Editing a minibinder against the ribosomal protein bS6m

The target is the fungal small ribosomal subunit protein bS6m, or possibly one domain of it: MPLYELIGIVRPGKIAEVREIAKTTSTLILNAGGVIRGITNWGTFLLPSPQRRHNAVYHFGHHFIVRFDSSSRTQHAVRRTLGLDPRMIRYSVVKMGSTLDEIKDVAGKAEWAPRPGKI

The starting minibinder, which serves as the first template: SYDWQLEIIEAQLEHIKRRIKQVKRLKENGDLAAFAELRELYITAIREALDFLENIDTDDEAMREGLKRKAKELLEEYEKLA

Predicted complex (target, then binder):
């Protein structure tokens, strides 16, 4: 079962919106028989460039990260659900690996850290 | 730290608990590869939840300790399936 990493950026100001989006995402994954390895809350910080979404421009966003194991079909459903949510400024999903050897030692916590191998 | 992360951990532990019968049936049906993969996946998820619960800075100590207890019990159940 492939391992994915979702990075979601939610419009700032209401923590309840982040909670709802993370809960919806998690429920979708769990109901499909997937596993959540970890959710990491990076919090609200300045975006590298202002982002436009639904006639609003955002300079800040609340970043959260989910590492999860699921089928490709489930991962697509997650992206579709997030893409339809007007509270989402941006999201990305990256496949971290497909085989047991690639994914067995990957931690659930996504660290806010310098690039690998430099520290 | 955010209380909503505790709610998601609770939901995951309950979901994994509901799946134990499915995992048992895989072994009983002789699908040993699927059994081993799914069992190991859930054990990993429970251990990650325990690590998070040990390190979270929360005011809701009662919920944290309750979830740790649930996770430890569930981990034992899955380990016994071997």
């Amino acid at each position: 079962m492939p391992l994915y990493e979702l990075i979601g950026i939610v419009r700032p100001g209401k923590i309840a919106e982040v909670r709802e989006i993370a809960k919806t995402t998690s429920t979708l994954i769990l109901n499909a028989g997937g596993v959540i390895r970890g959710i990491t809350n990076w919090g609200t910080f300045l975006l590298p460039s202002p982002q436009r979404r639904h006639n609003a421009v955002y300079h800040f966003g609340h970043h959260f990260i989910v590492r999860f194991d699921s089928s490709s079909r489930t991962q697509h459903a997650v992206r579709r659900t997030l893409g339809l949510d007007p509270r989402m400024i941006r999201y990305s999903v990256v496949k971290m690996g497909s085989t047991l050897d690639e994914i067995k030692d990957v931690a659930g916590k996504a660290e806010w850290a310098p690039r690998p191998g430099k520290i | 730290s955010y209380d909503w992360q505790l709610e998601i951990i609770e939901a995951q532990l309950e979901h994994i608990k509901r799946r134990i019968k499915q995992v048992k049936r895989l072994k009983e049906n002789g699908d040993l590869a699927a059994f081993a993969e799914l069992r190991e996946l859930y054990i990993t998820a429970i251990r990650e939840a325990l690590d998070f619960l040990e390190n979270i800075d929360t005011d809701d100590e009662a919920m944290r300790e309750g979830l740790k207890r649930k996770a430890k019990e569930l981990l034992e159940e899955y380990e016994k399936l071997a």

All structures and effects on binding described here are computer predictions, not measurements.

1. Binder E48, on the second helix, hydrogen-bonds to the backbone of target G108, so what happens with E48→D? The calculation strongly disfavors this candidate, and the template stays. No reliable binding pose emerges. Aspartate keeps the charge but is one carbon shorter, so it may be unable to reach that target loop.

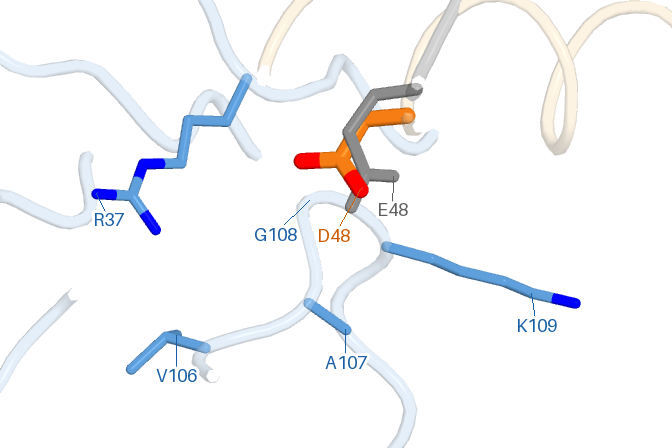
Binder E48→D near target R37, A107 and G108, with the old side chain in gray, the new one in orange and target residues in blue. The close-ups each come from a single predicted structure, whose polar contacts are dashed; a bond that most other predictions lack is treated as absent in the text.

2. On the binder's first helix, H15 rests against target L30 and N31 and hydrogen-bonds to the L30 backbone. How does H15→L fare? Predicted binding is essentially unchanged, and the template keeps histidine. Leucine retains only the packing against L30, while binder I8 loses touch with target A22. Nonpolar contact with L30 may be enough here, making the hydrogen bond dispensable.

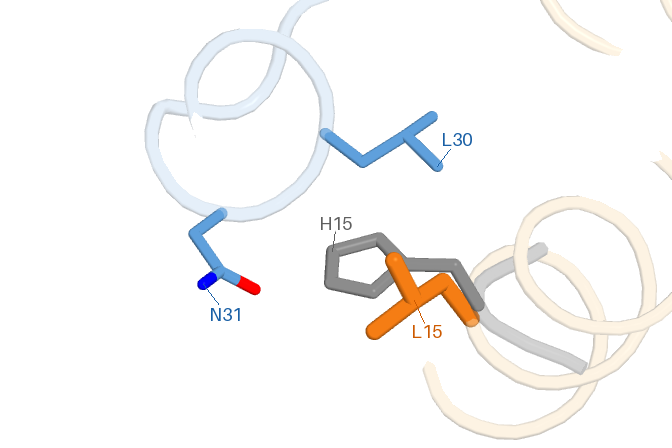
Binder H15→L beside target L30 and N31.

3. One turn farther along, binder R19 also hydrogen-bonds to the backbone of target L30. What does R19→Q do? It is predicted to diminish binding and is set aside. The candidate cannot be placed on the target with confidence. Glutamine can donate hydrogen bonds, but it is shorter and neutral, and probably serves the backbone carbonyls at the end of the target helix less well than arginine.

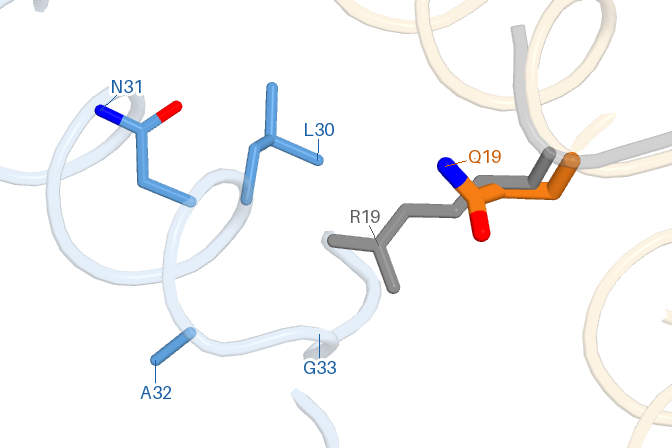
Binder R19→Q near target L30, N31, A32 and G33.

4. What if E48→F puts an aromatic ring where the binder's glutamate bonds to the backbone of target G108? This candidate is disfavored by the calculation and dropped. Its pose is uncertain, leaving no new contacts to interpret. Phenylalanine has no polar group, so together with the aspartate result this suggests that the position needs both reach and a hydrogen-bond acceptor.

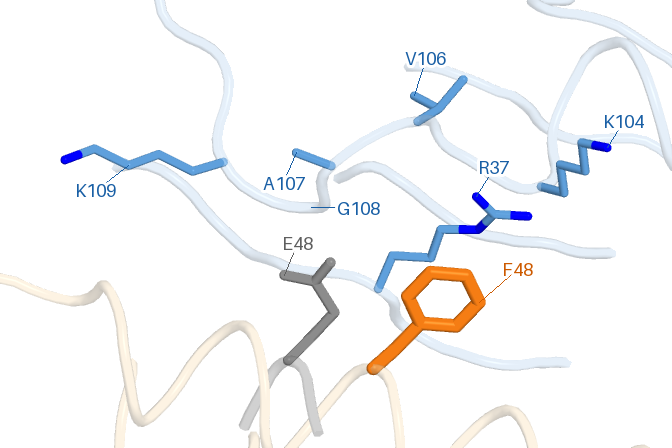
Binder E48→F near target R37, A107, G108 and K109.

5. Binder I8 lies against target A22 and I39, while binder H15 touches target L30 and N31 and bonds to the L30 backbone. How does the pair I8→V and H15→Y turn out? The two edits are predicted to diminish binding sharply, and neither is kept. No trustworthy complex is found. Valine may leave a gap in a nonpolar contact, or tyrosine may be too bulky, but the effects cannot be separated.

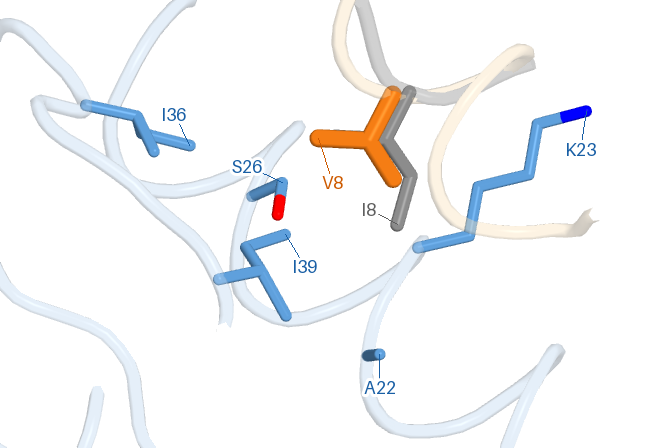
Binder I8→V with target A22, K23, S26, I36 and I39.

6. Next to binder I8 and its contacts with target A22 and I39, binder Q12 sits against target L30 and I36 and hydrogen-bonds to the I36 backbone. What comes of I8→M together with Q12→R? The calculation heavily disfavors the combination, leaving the template as it is. The binding arrangement is unresolved. Methionine is more flexible than isoleucine, and arginine brings length and charge to a largely nonpolar spot; either could be responsible.

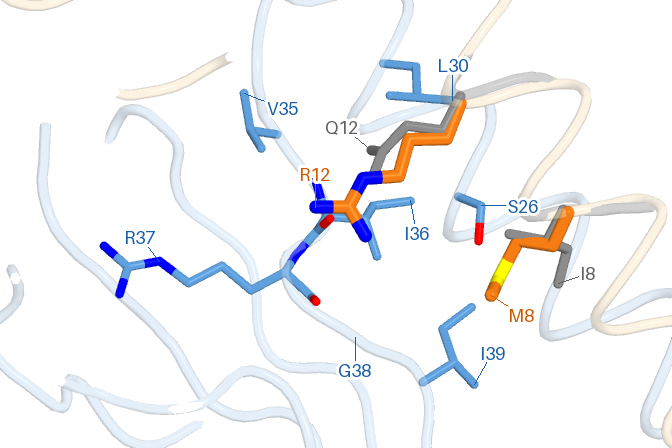
Binder I8→M and Q12→R, laid onto the template's pose, near target S26, L30, I36 and I39.

7. On the second helix, binder L41 nestles among target M1, V35 and D69. What is the effect of L41→N? The edit is predicted to diminish binding and is not adopted. No dependable pose results. Asparagine is roughly leucine's shape but polar, and likely makes a poor partner for the methionine and valine.

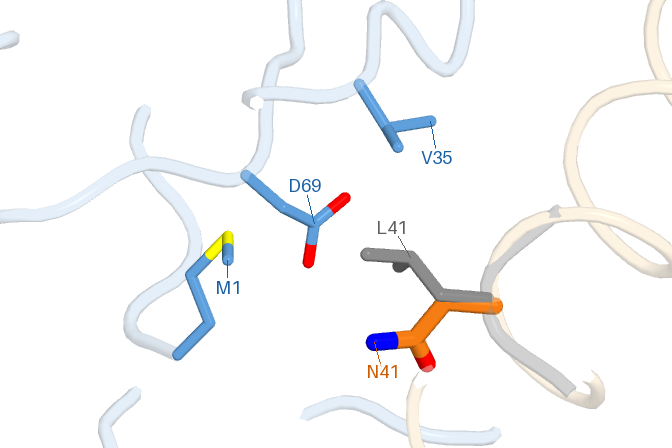
Binder L41→N, laid onto the template's pose, among target M1, V35 and D69.

8. Binder Y2, in the loop at the start of the chain, has no lasting contact with the target. Where does Y2→F lead? The calculation disfavors it, so tyrosine stays. The candidate's position on the target is unclear. Only a hydroxyl group has been removed, and the contacts do not explain why that matters.

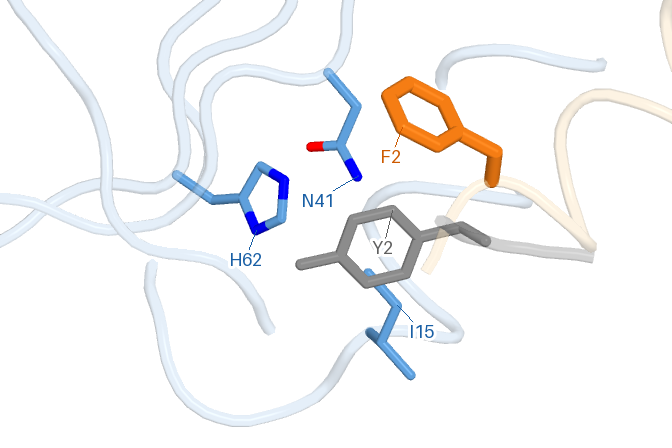
Binder Y2→F with target I15, N41 and H62.

9. Binder A45, on the second helix, just grazes target V35 and I36. What follows from A45→W? A large drop in binding is predicted, and the candidate is discarded. It yields no convincing pose. The alanine faces a target strand at close range, so there is probably too little room for tryptophan's double ring.

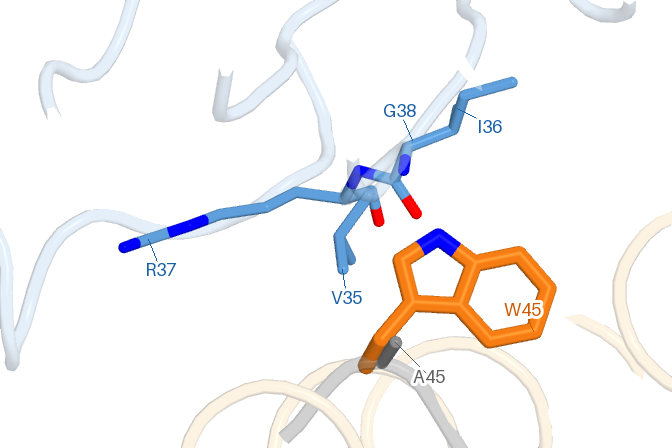
Binder A45→W, laid onto the template's pose, beside target V35, I36, R37 and G38.

10. Binder L32 makes no persistent target contact, whereas binder L41 touches target M1, V35 and D69. How do L32→M and L41→I perform together? They are predicted to boost binding greatly, and both enter the template. M32 remains off the interface, while I41 keeps all three partners and adds target I103. Binder E40 now packs against target L100, binder T44 against target R37, and binder E48 against target G108. Binder W4 loses target N41, and binder I8 loses target A22. Isoleucine's branching may seat the second helix more snugly, though neither edit can be credited alone.

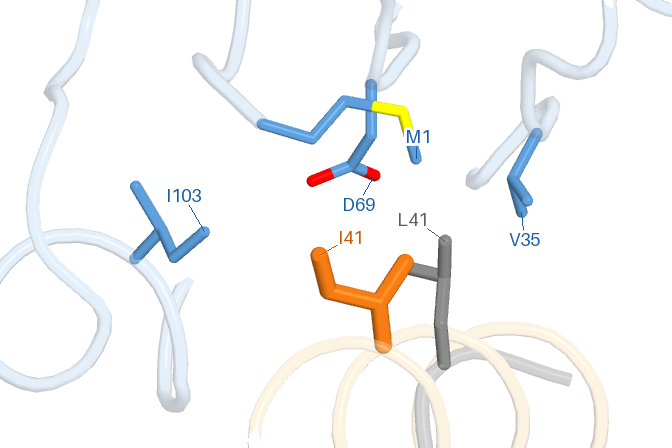
Binder L41→I among target M1, V35, D69 and I103.

11. With binder E40 now leaning on target L100, what does the charge reversal E40→K bring? The candidate is strongly disfavored by the calculation, and glutamate remains. No pose can be trusted. Lysine also has carbons that could rest on a leucine, so charge is the likelier cause, perhaps through repulsion from nearby target K104.

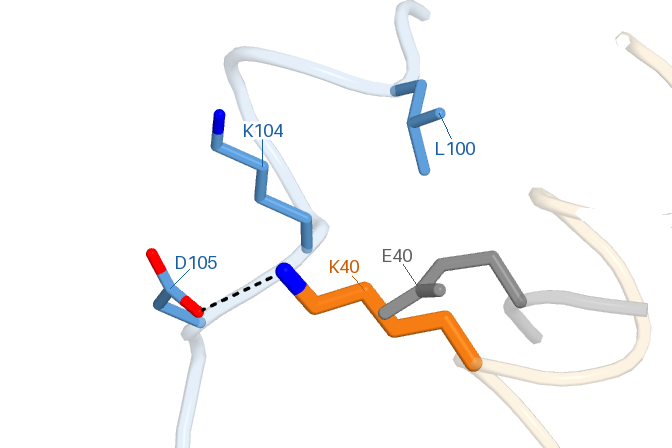
Binder E40→K near target L100, K104 and D105.

12. Binder Y2 still has no stable partner on the target. How does Y2→D compare? This edit is predicted to boost binding and is carried into the template. Aspartate only brushes target N41, which is too little to explain the gain. An acidic residue can stabilize the start of a helix, so the effect may lie within the binder, but that is conjecture.

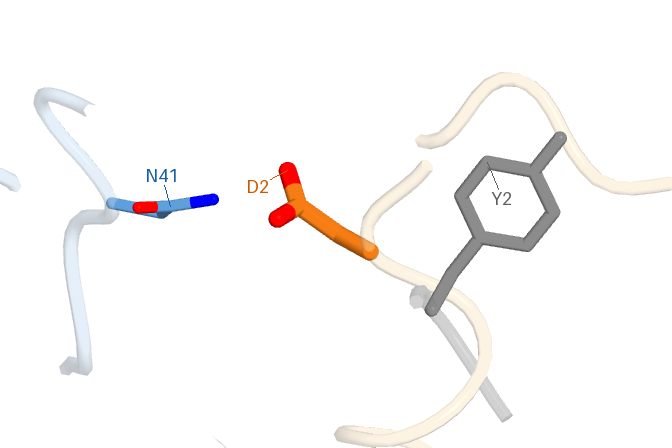
Binder Y2→D near target N41.

13. In this template, binder E48 lies against target A107 and G108 and still bonds to the G108 backbone. What does E48→D do in this setting? Once more it is predicted to diminish binding steeply, and it is left out. Aspartate merely skims target R37, V106 and G108, with no hydrogen bond. Binder I41 gains a contact with target V35, but binder I8, I16 and T44 lose target S26, V35 and R37, respectively. This supports the idea that glutamate's extra length helps hold the binder in place.

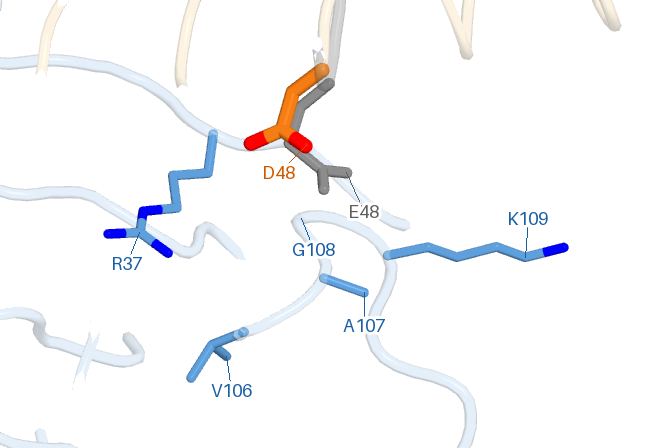
Binder E48→D near target R37, V106, A107 and G108.

14. Binder I41 sits against target M1, D69 and I103 in the template. What is the verdict on I41→N? The calculation disfavors it by a wide margin, so isoleucine is retained. The complex has no well-defined pose. As when asparagine replaced leucine, a polar amide seems ill suited to this mostly nonpolar pocket.

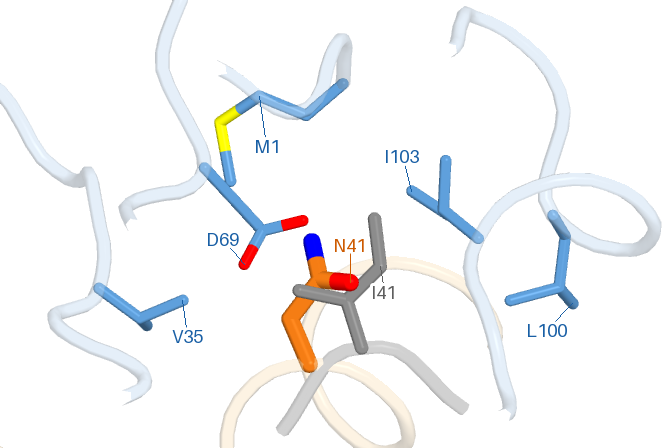
Binder I41→N among target M1, V35, D69, L100 and I103.

15. Binder L38 lightly touches target M1, and binder I41 contacts target M1, D69 and I103. What results from L38→V with I41→L? Together they are predicted to diminish binding greatly, and the template stands. V38 has no regular contact, and L41 meets target M1, V35 and D69 but not I103. Binder I8, I16 and T44 also lose target K23, V35 and R37, respectively. A preference for isoleucine at binder position 41 would fit, but the smaller residue at 38 could contribute as well.

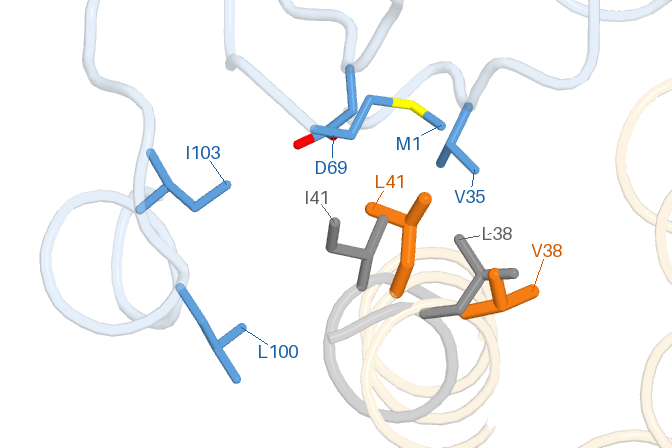
Binder I41→L and L38→V with target M1, V35, D69 and I103.

16. Binder D57 lies in a loop, away from the target. How is D57→P judged? It is favored by the calculation and joins the template. Proline makes no target contact either, but binder R19 gains a hydrogen bond to the backbone of target G34. Proline restricts backbone motion and might steady the binder's fold, though the contacts offer no direct explanation.

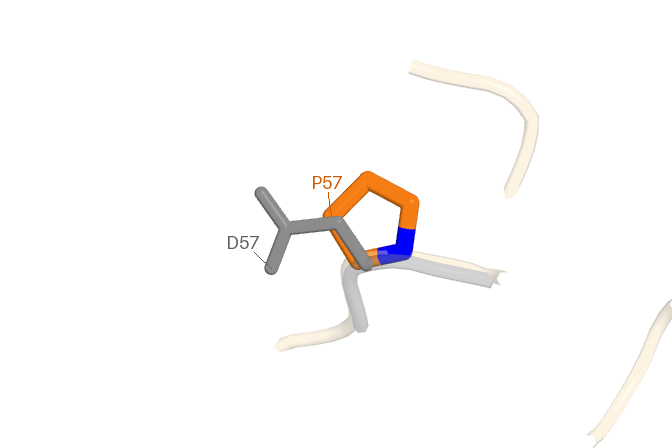
Binder D57→P, with no target residue close enough to be drawn.

17. What happens when I41→T alters the binder side chain that touches target M1, D69 and I103? The candidate is predicted to diminish binding and is passed over. Threonine keeps only D69. Binder H15 also loses target N31, and binder R19 loses its bonds to the backbone of target G33 and G34. Threonine branches like isoleucine but is smaller and polar, so the pocket appears to need nonpolar bulk, with branching alone insufficient.

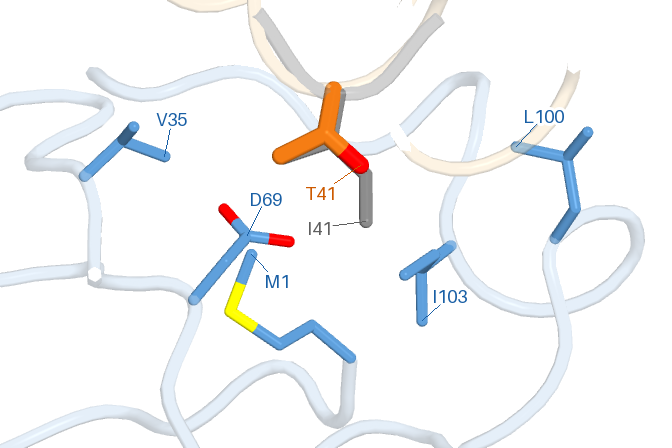
Binder I41→T among target M1, V35, D69, L100 and I103.

18. Binder D2 makes only glancing contact with target N41. What does the reversal D2→Y do now? The calculation shows no clear preference, and the template keeps aspartate. Tyrosine has no sustained target contact. Binder Q12 gains packing against target V35, while binder Q5 loses a hydrogen bond to the backbone of target I39. Aspartate's earlier advantage is not repeated, so it may depend on the rest of the sequence, which now includes P57.

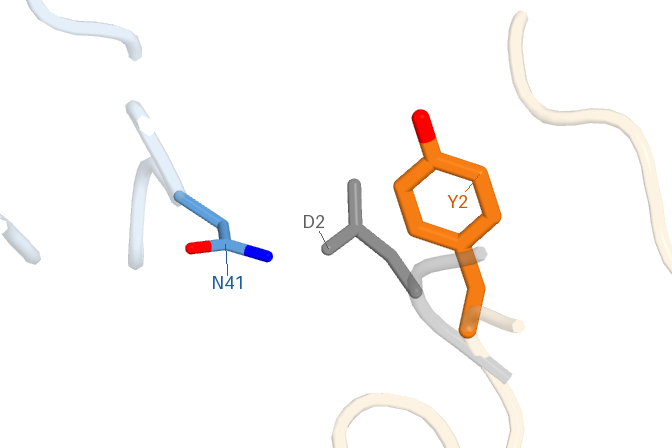
Binder D2→Y near target N41.

19. On the first helix, binder E7 forms a salt bridge with target K23. How does E7→D come out? It is predicted to diminish binding severely and is not taken up. Aspartate scarcely reaches K23, and binder R19 loses its packing against target G33 and its backbone bonds to G33 and G34. The shorter acid probably cannot span the gap to the lysine, and it is also less comfortable in a helix.

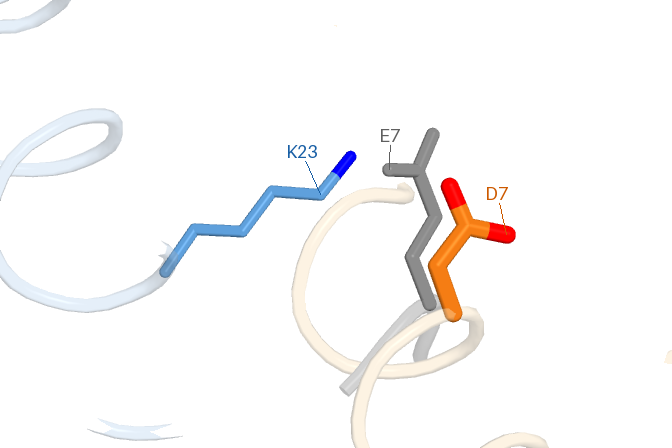
Binder E7→D beside target K23.

The best design overall is candidate 16, which carries Y2→D, L32→M, L41→I and D57→P. The calculation favors it strongly over the starting design and models its interface with confidence.

Its sequence is: SDDWQLEIIEAQLEHIKRRIKQVKRLKENGDMAAFAELREIYITAIREALDFLENIPTDDEAMREGLKRKAKELLEEYEKLA

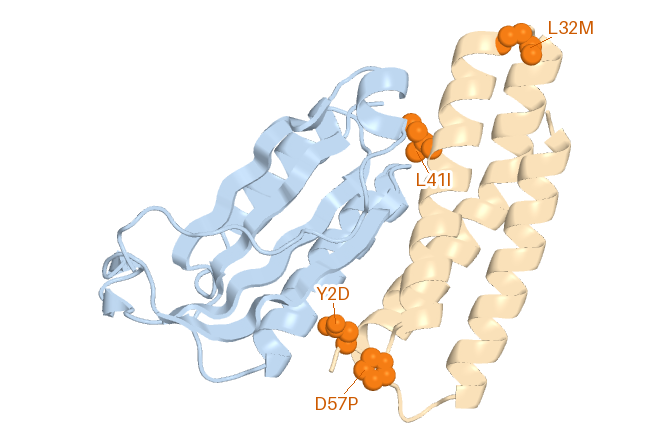
The final complex, with the target in pale blue, the binder in pale orange and the side chains that differ from the start as orange spheres.

For this target, the predictions favor two helices that combine a nonpolar center with long polar side chains. On the binder's first helix, glutamate at 7 pairs with target K23, and arginine at 19 bonds to the backbone of target L30, G33 and G34. Binder Q5 and Q12 bond to the backbone of target I39 and I36, respectively. Packing comes from binder W4 on target R19 and A22, binder I8 on target S26 and I39, and binder I16 on target V35, although none of these was edited alone. Binder position 15, against target L30, accepts histidine or leucine.

On the second helix, the predictions favor a bulky nonpolar residue at 41, with isoleucine in the best design filling the space by target M1, D69 and I103. They also favor glutamate at 40 beside target L100, a small residue at 45 against target V35, and glutamate at 48 reaching the backbone of target G108. Binder E37, Y42 and T44 add untested contacts with target M1, V35 and R37, respectively. Away from the interface, proline at binder position 57 is favored, while the case for aspartate at 2 is less firm.

The binder edits to avoid, by these predictions, are shortening the acids at 7 and 48, an aromatic ring at 48, glutamine at 19, lysine at 40, a polar residue at 41 and tryptophan at 45.